# Nanobody substitutions against an Actinomycetes DUF4158 protein

The target is a DUF4158 domain-containing protein from Actinomycetes.

Target sequence: MARTIDEDELIEHWSLAGAELTLLAGKRGPTKLACALLLKFHQRHGQFPRGRTDLPDDAVEFVAKVVKVPAADLALYSWEGRTFE

Starting nanobody, numbered sequentially along the chain: QVQLVESGGGLVQAGGSLRLSCAASRRYSYLNIMAWFRQAPGKEREFVAKINLYSGSTTYGDSVKGRFTISRDKGKNTVYLQMDSLKPEDTAVYYCAADLGPDRYTSPEDWMYWGQGTQVTVSS

Computed backbone of the complex, before any changes:
């Protein structure tokens, strides 16, 4: 199985600190997963992703495990109002 | 990759004590919580105890409360399970587990990393 991001890189750049987990505690399902991904992407890149395709599949799967939301729930998140251009 | 290695298992008579240890390779790299689970032959893996690695907060399964103590050794990537007043019913393979997520889960399927297990046998 080809892997896009090795696990050490996932842990370093896509893990959430305790304060970040607390910030997300009130969110559920697709919103929780999306917000976690947006937070970590922004922390690394200084900008928000333009849409789902900017988020590596390996990162989505990893963050989903961390926040305990099925990765498939991300498909239910509305990207309307986000920059996709 | 996070790796967990258990030690301290063995044979002990009922009423005795054992101390299990679990060393984690990435103590400072975003592990939020560690736990002990156990599995007796023919039974499901059972939650024993968990500890929040930042706050020190602990939670115990009902069958071990008051007899077992989970603790951590900050700076050494190690957690412990002190097992006192052991009973034959405590006989099981004991597993260390760790997770990067919130500290409220006790089901085995919610944990990302697992050790190989260490056998504890309590004779009558």
């Amino acid at each position: 199985m080809a892997r896009t991001i090795d696990e050490d890189e996932l842990i370093e750049h896509w893990s959430l600190a305790g304060a970040e987990l607390t910030l997300l505690a009130g969110k559920r399902g697709p919103t929780k997963l999306a917000c976690a991904l947006l937070l970590k992407f922004h922390q690394r890149h200084g900008q928000f992703p333009r849409g789902r395709t900017d988020l590596p599949d390996d990162a989505v799967e990893f963050v989903a495990k961390v926040v305990k939301v099925p990765a498939a729930d991300l498909a239910l998140y509305s990207w309307e109002g986000r920059t996709f251009e | 990759q996070v790796q967990l290695v258990e030690s301290g298992g063995g044979l002990v008579q009922a009423g005795g004590s054992l101390r299990l240890s679990c060393a984690a390779s990435r103590r400072y790299s975003y592990l939020n919580i560690m736990a002990w689970f156990r599995q007796a032959p023919g039974k499901e893996r059972e939650f024993v105890a968990k500890i929040n690695l930042y706050s020190g907060s602990t939670t115990y399964g009902d069958s071990v409360k008051g007899r077992f103590t989970i603790s951590r050794d900050k700076g050494k990537n190690t957690v412990y399970l002190q097992m006192d007043s052991l009973k034959p019913e405590d006989t099981a393979v004991y597993y260390c587990a760790a997770d990067l997520g919130p500290d409220r889960y006790t089901s085995p399927e919610d944990w990302m990393y697992w050790g190989q297990g260490t056998q504890v046998t309590v004779s009558s």

All structures and effects described here are computed predictions, not measurements.

## CDR1 and CDR3 against the target's helices

The first mutant is S29K/L100F. The binder's Ser29, in CDR1, has no stable target contact, while its Leu100, in CDR3, rests against target Phe62 and Val66. The pair is expected to enhance affinity and becomes the reference, the design that subsequent mutants build on and are compared with. Lys29 finds no steady partner, but Phe100 reaches target Ile11 and Ser15 as well as Val66. The larger ring may cover this mostly nonpolar patch better, though neither substitution is isolated.

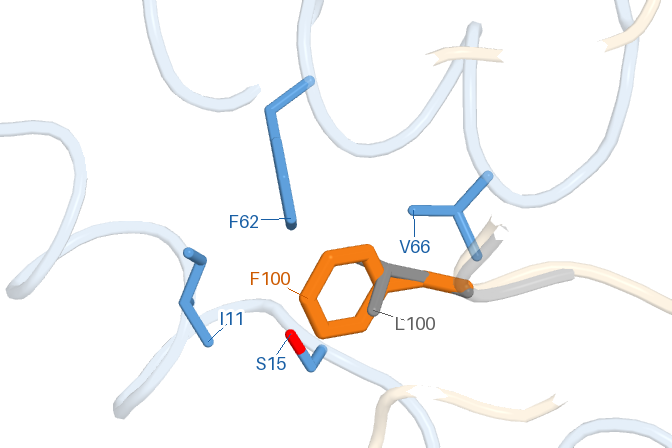
L100F beside target Ile11, Ser15, Phe62 and Val66, with the old side chain gray, the new one orange and target residues blue. These views use one predicted model apiece and draw its polar contacts as dashes; only those that persist from model to model count as bonds in the text.

Y28L/N32Y changes two CDR1 residues: Tyr28, which lies against target Ile11, and Asn32, which meets target Leu21. It is predicted to diminish binding sharply. No reliable pose emerges, so contacts cannot tell us which substitution is responsible.

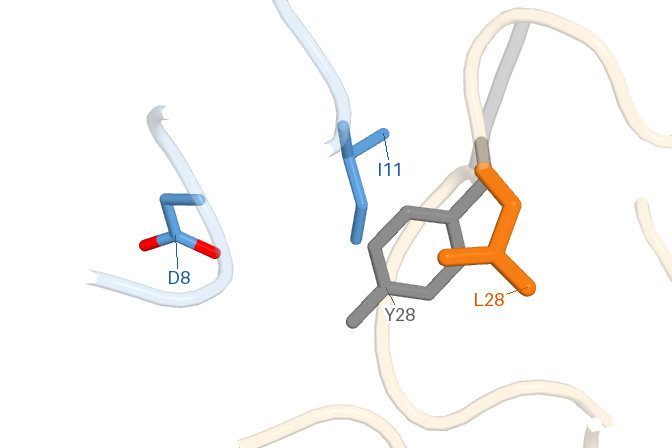
Y28L near target Asp8 and Ile11.

In CDR3, M112F replaces a methionine lying across target Phe62 and Lys65. This is expected to reduce affinity greatly, and the nanobody cannot be placed with confidence. A rigid ring may not fit where a flexible chain does.

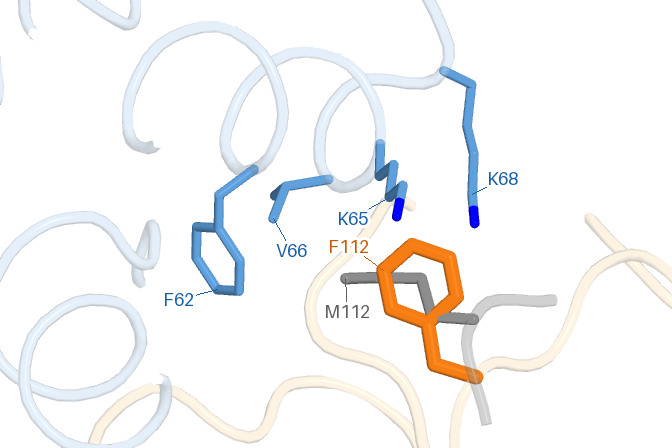
M112F with target Phe62, Lys65, Val66 and Lys68.

N32G removes the CDR1 side chain that touches target Leu21. Predicted binding diminishes steeply, again without a dependable pose. Glycine gives up that packing and may also loosen the loop.

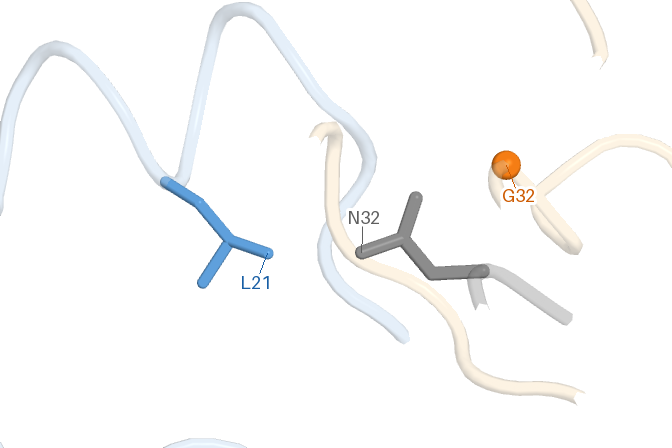
N32G beside target Leu21.

D110E lengthens a CDR3 aspartate whose backbone hydrogen-bonds to target Lys68. Expected affinity is essentially unchanged, and the reference keeps aspartate. Glu110 makes the same bond, as one might expect when the main chain supplies it.

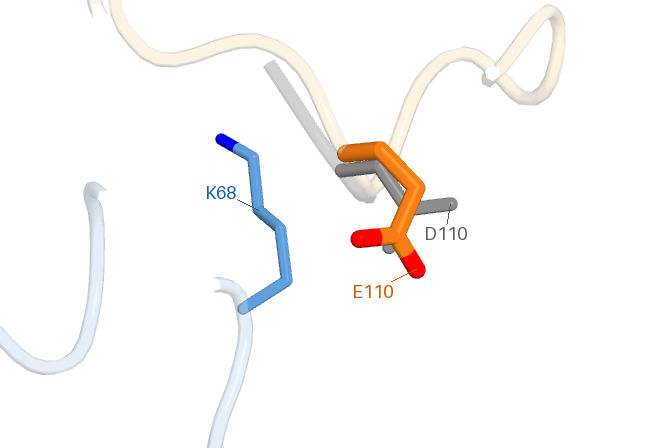
D110E beside target Lys68.

## Around the target's Ser15 to Leu21 stretch, and at its Glu7

P102M replaces a CDR3 proline that only grazes target Leu21 and Val66. The substitution is predicted to boost binding and joins the reference. Met102 settles against target Gly18 and Leu21, binder Asn32 gains hydrogen bonds to the target backbone at Leu16 and Gly18, and binder Tyr54 reaches target Ala19. The longer hydrophobic chain probably seats this side of the interface more closely, outweighing losses such as the salt bridge from binder Asp99 to target Lys68.

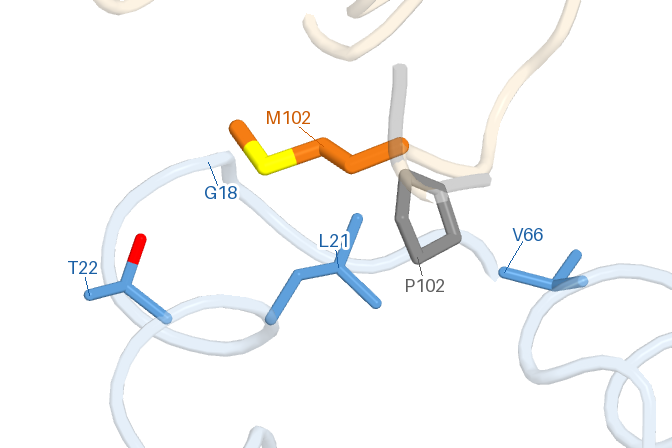
P102M with target Gly18, Leu21, Thr22 and Val66.

Y30V/Y54G exchanges two binder tyrosines: Tyr30 in CDR1 covers target Ser15, Leu16 and Ala17, and Tyr54 in CDR2 covers target Gly18 and Ala19. Together the changes are expected to reduce affinity. Val30 makes only glancing contact, Gly54 has no steady partner, and binder Asn32 loses its bonds to the target backbone. A looser hold on this stretch is the likely cause, though either substitution could contribute.

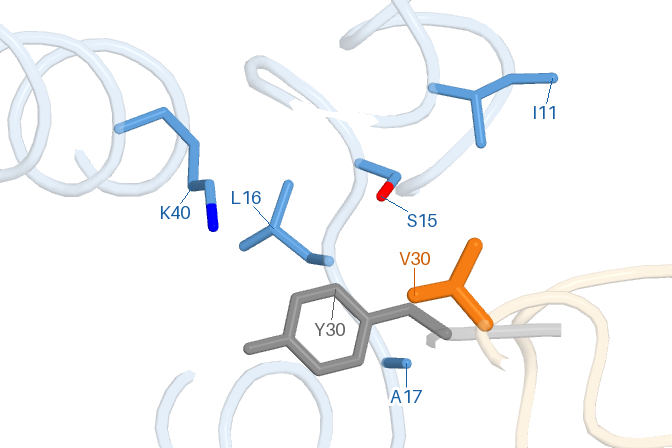
Y30V with target Ile11, Ser15, Leu16, Ala17 and Lys40.

The binder's Tyr113, in CDR3, both hydrogen-bonds to and leans on target Glu7. Changing it, in Y113D, is predicted to diminish binding markedly. Asp113 holds no lasting contact, and the backbone bond from binder Asp103 to target Lys68 also goes. Aspartate is probably too short, and its charge is ill suited to a glutamate partner.

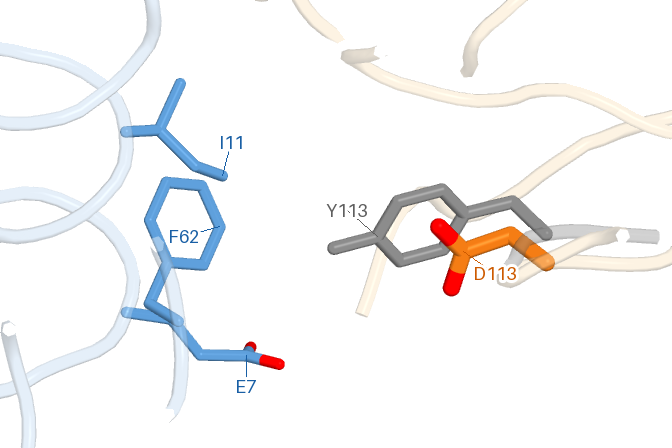
Y113D with target Glu7, Ile11 and Phe62.

Y30Q/F100L alters binder Tyr30, on the target's Ser15 to Ala17 loop, and binder Phe100, now against target Ile11, Ser15 and Phe62. A large reduction in affinity is expected. Gln30 touches target Ile11 and Ser15, leaving the rest of the loop, while Leu100 returns to target Phe62 and Val66. Binder Asn32 again loses its bonds to the target backbone, suggesting that release of the loop is costly.

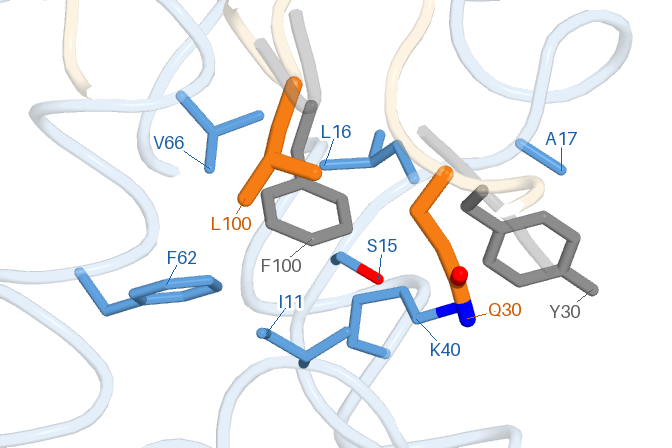
Y30Q/F100L with target Ile11, Ser15, Leu16, Ala17, Phe62 and Val66.

F100L/R104I pairs the same reversion with a change to CDR3 Arg104, which hydrogen-bonds to the backbone of target Lys65 and Val66 and lies along Lys68. Predicted binding stays about level, so the reference stands. Leu100 retains target Phe62, Ile104 retains target Lys68, and binder Lys29 picks up target Glu12. Barring compensation, neither old side chain is essential, which points to Y30Q as the main liability in the previous mutant.

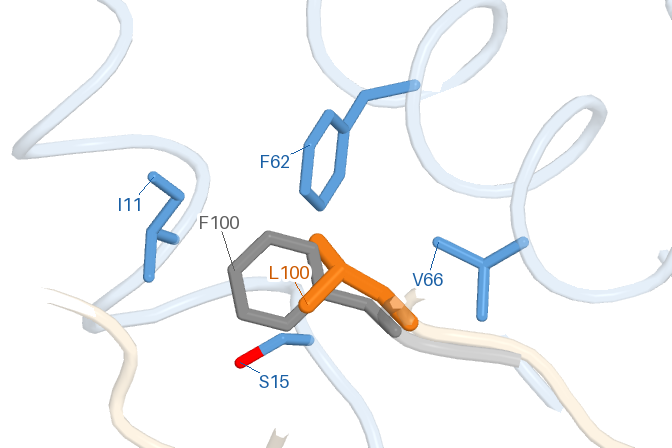
F100L with target Ile11, Ser15, Phe62 and Val66.

Y30N/D103N puts asparagine in place of the binder's loop-covering Tyr30 and of CDR3 Asp103, which has a salt bridge to target Lys32 and a backbone bond to target Lys68. This mutant is expected to enhance affinity, and both substitutions carry forward. Asn30 preserves the packing along target Ser15, Leu16 and Ala17 and adds hydrogen bonds to that serine's side chain and backbone. Binder Lys29 engages target Glu12, whereas Asn103 has no stable contact. The small amide's fit to the loop is the likelier source of the gain, but the pair cannot be separated.

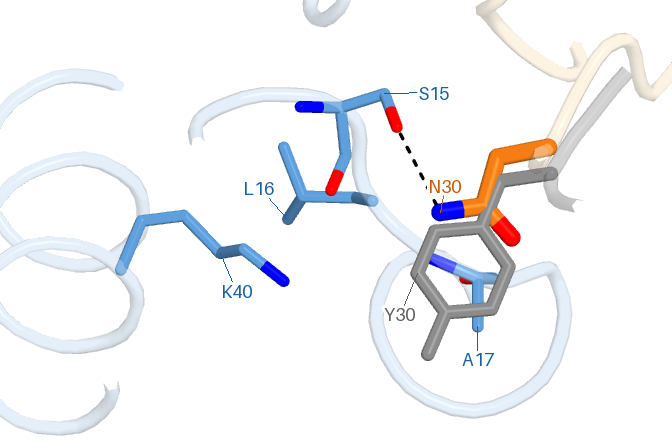
Y30N with target Ser15, Leu16, Ala17 and Lys40.

## The end of CDR3 and the CDR1 contacts

M112F is now made in this background, where binder Met112 still spans target Phe62 and Lys65. It is predicted to diminish binding. Phe112 keeps only the lysine contact, and neighbouring binder Tyr113 loses its hydrogen bond to target Glu7. The ring seems to fit poorly enough to disturb the adjacent residue.

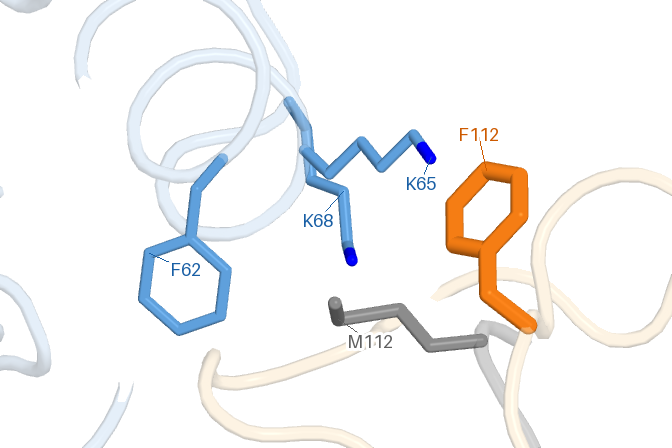
M112F with target Phe62, Lys65 and Lys68.

N30V substitutes valine for the binder asparagine that lines the target loop and bonds to its Ser15. Affinity is expected to be greatly reduced. The pose shifts, Val30 merely brushes target Ile11, Ser15 and Ala17, and binder Lys29 loses its salt bridge and other contacts with target Glu12. Valine is similar in size, so its branched shape and lack of hydrogen-bonding groups are the probable problems.

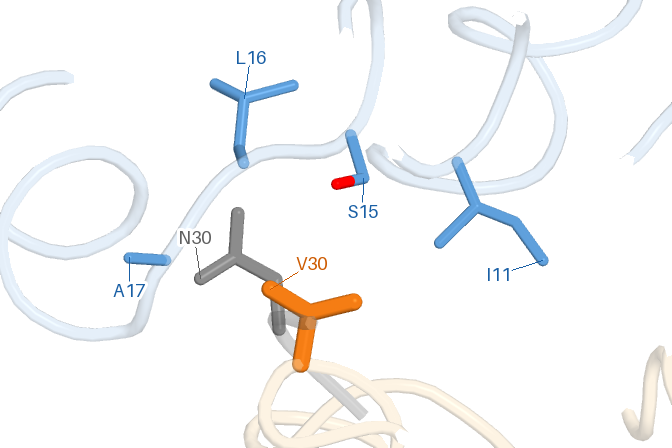
N30V with target Ile11, Ser15, Leu16 and Ala17.

N32Q adds a methylene to binder Asn32, which bonds to the target backbone at Leu16 and Gly18. A boost in binding is predicted, making this the new reference. Gln32 keeps the bond to target Leu16 and trades the other for packing against Leu21, while binder Met112 gains target Val66. The extra length apparently combines polar and nonpolar contact, offsetting packing lost by binder Tyr54 and Phe100.

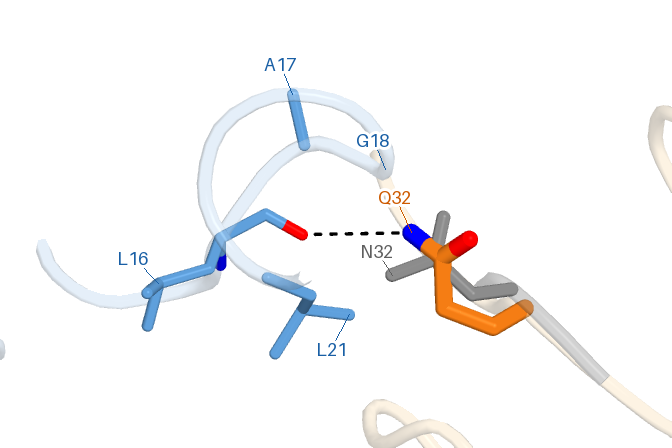
N32Q with target Leu16, Ala17, Gly18 and Leu21.

Y113N places a neutral amide where the binder's tyrosine hydrogen-bonds to target Glu7. It is expected to reduce affinity severely and yields no trustworthy pose. Since aspartate and asparagine both fare badly, charge alone is an unlikely explanation; the tyrosine's reach and ring probably matter.

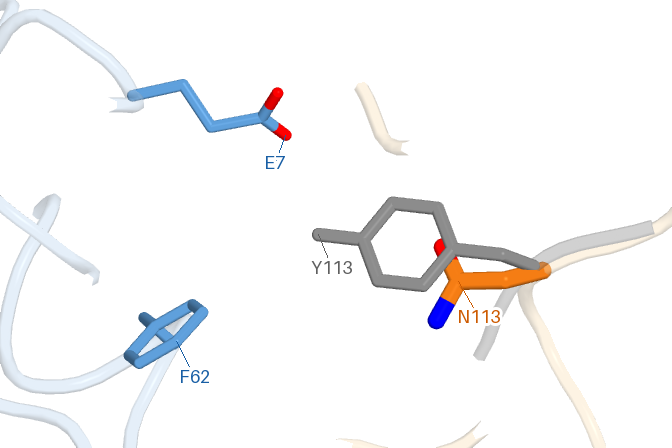
Y113N, laid onto the earlier design's pose, with target Glu7 and Phe62.

With Q32R, arginine replaces the binder glutamine that bridges the target's Leu16 backbone and Leu21. This is predicted to diminish binding. Arg32 maintains both contacts, but binder Asn30 loses its bond to the backbone of target Ser15. The added bulk or charge may unsettle CDR1.

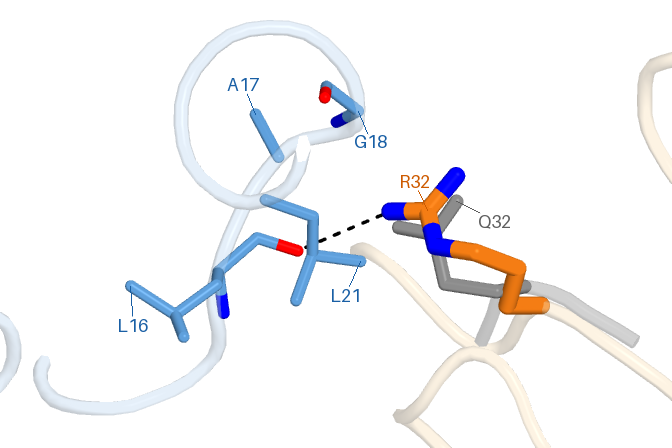
Q32R with target Leu16, Ala17, Gly18 and Leu21.

## The start of CDR3

D99S changes binder Asp99, which in the current reference again forms a salt bridge with target Lys68. The substitution is expected to reduce affinity. Ser99 scarcely reaches the lysine, and although binder Asn103 and Asp110 make new contacts with it, these apparently cannot replace the charge pair.

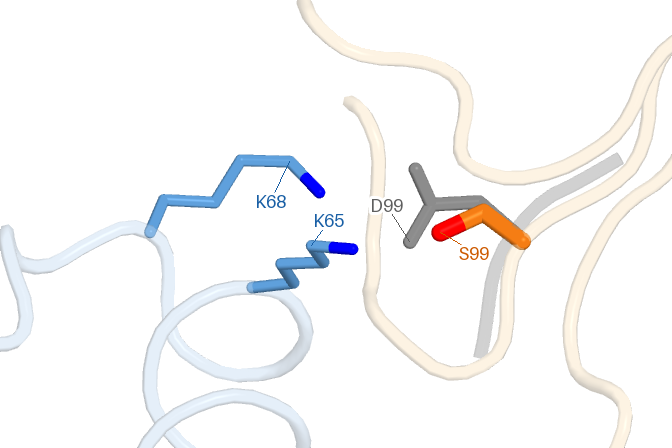
D99S with target Lys65 and Lys68.

F100Y adds a hydroxyl to binder Phe100, which now rests on target Ile11. Binding is predicted to diminish. Tyr100 touches target Ser15 and Phe62 as well as Ile11, so the contacts do not explain the loss. One possibility is the cost of burying a hydroxyl without a partner.

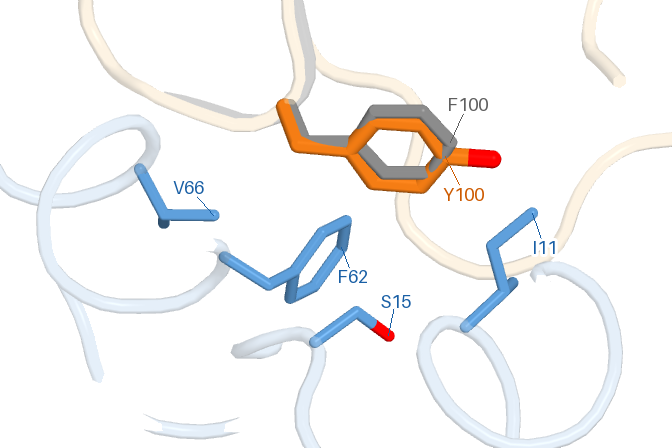
F100Y with target Ile11, Ser15, Phe62 and Val66.

## The whole interface

The best design carries S29K/Y30N/N32Q/L100F/P102M/D103N. Its interface is modelled with confidence, and together these substitutions are expected to enhance affinity greatly over the start.

Final sequence: QVQLVESGGGLVQAGGSLRLSCAASRRYKNLQIMAWFRQAPGKEREFVAKINLYSGSTTYGDSVKGRFTISRDKGKNTVYLQMDSLKPEDTAVYYCAADFGMNRYTSPEDWMYWGQGTQVTVSS

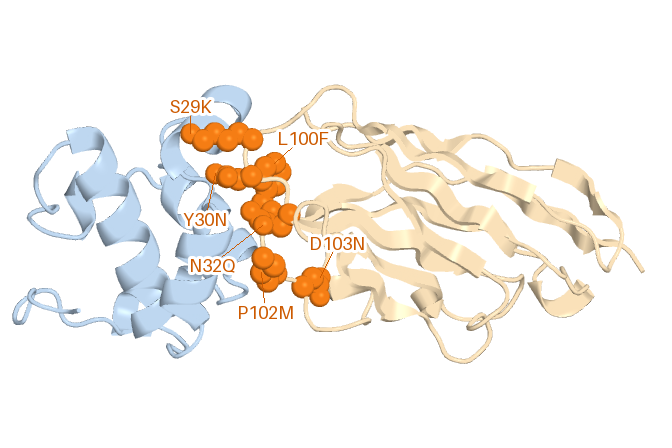
The final complex, with the target pale blue, the binder pale orange and side chains that differ from the start as orange spheres.

The predictions favor amides in CDR1 facing the target's Ser15 to Leu21 stretch: asparagine at binder position 30 to bond with the serine, and glutamine at 32 to reach both the backbone and Leu21. In CDR3 they favor flexible methionines at 102, against target Leu21, and at 112, against target Phe62, Lys65 and Val66. Binder position 100 suits a nonpolar side chain, with phenylalanine retained and leucine apparently tolerated.

Among the other polar contacts, the predictions support keeping binder Tyr113 on target Glu7 and binder Asp99 on target Lys68. The binder's Arg26, Tyr28 and Lys29 meet target Asp8, Ile11 and Glu12 respectively, though none is tested alone, and its positions 103, 104 and 110 look more permissive. The binder residues that the predictions argue against are valine and probably glutamine at 30, glycine or arginine at 32, serine at 99, tyrosine at 100, phenylalanine at 112, and short polar side chains at 113.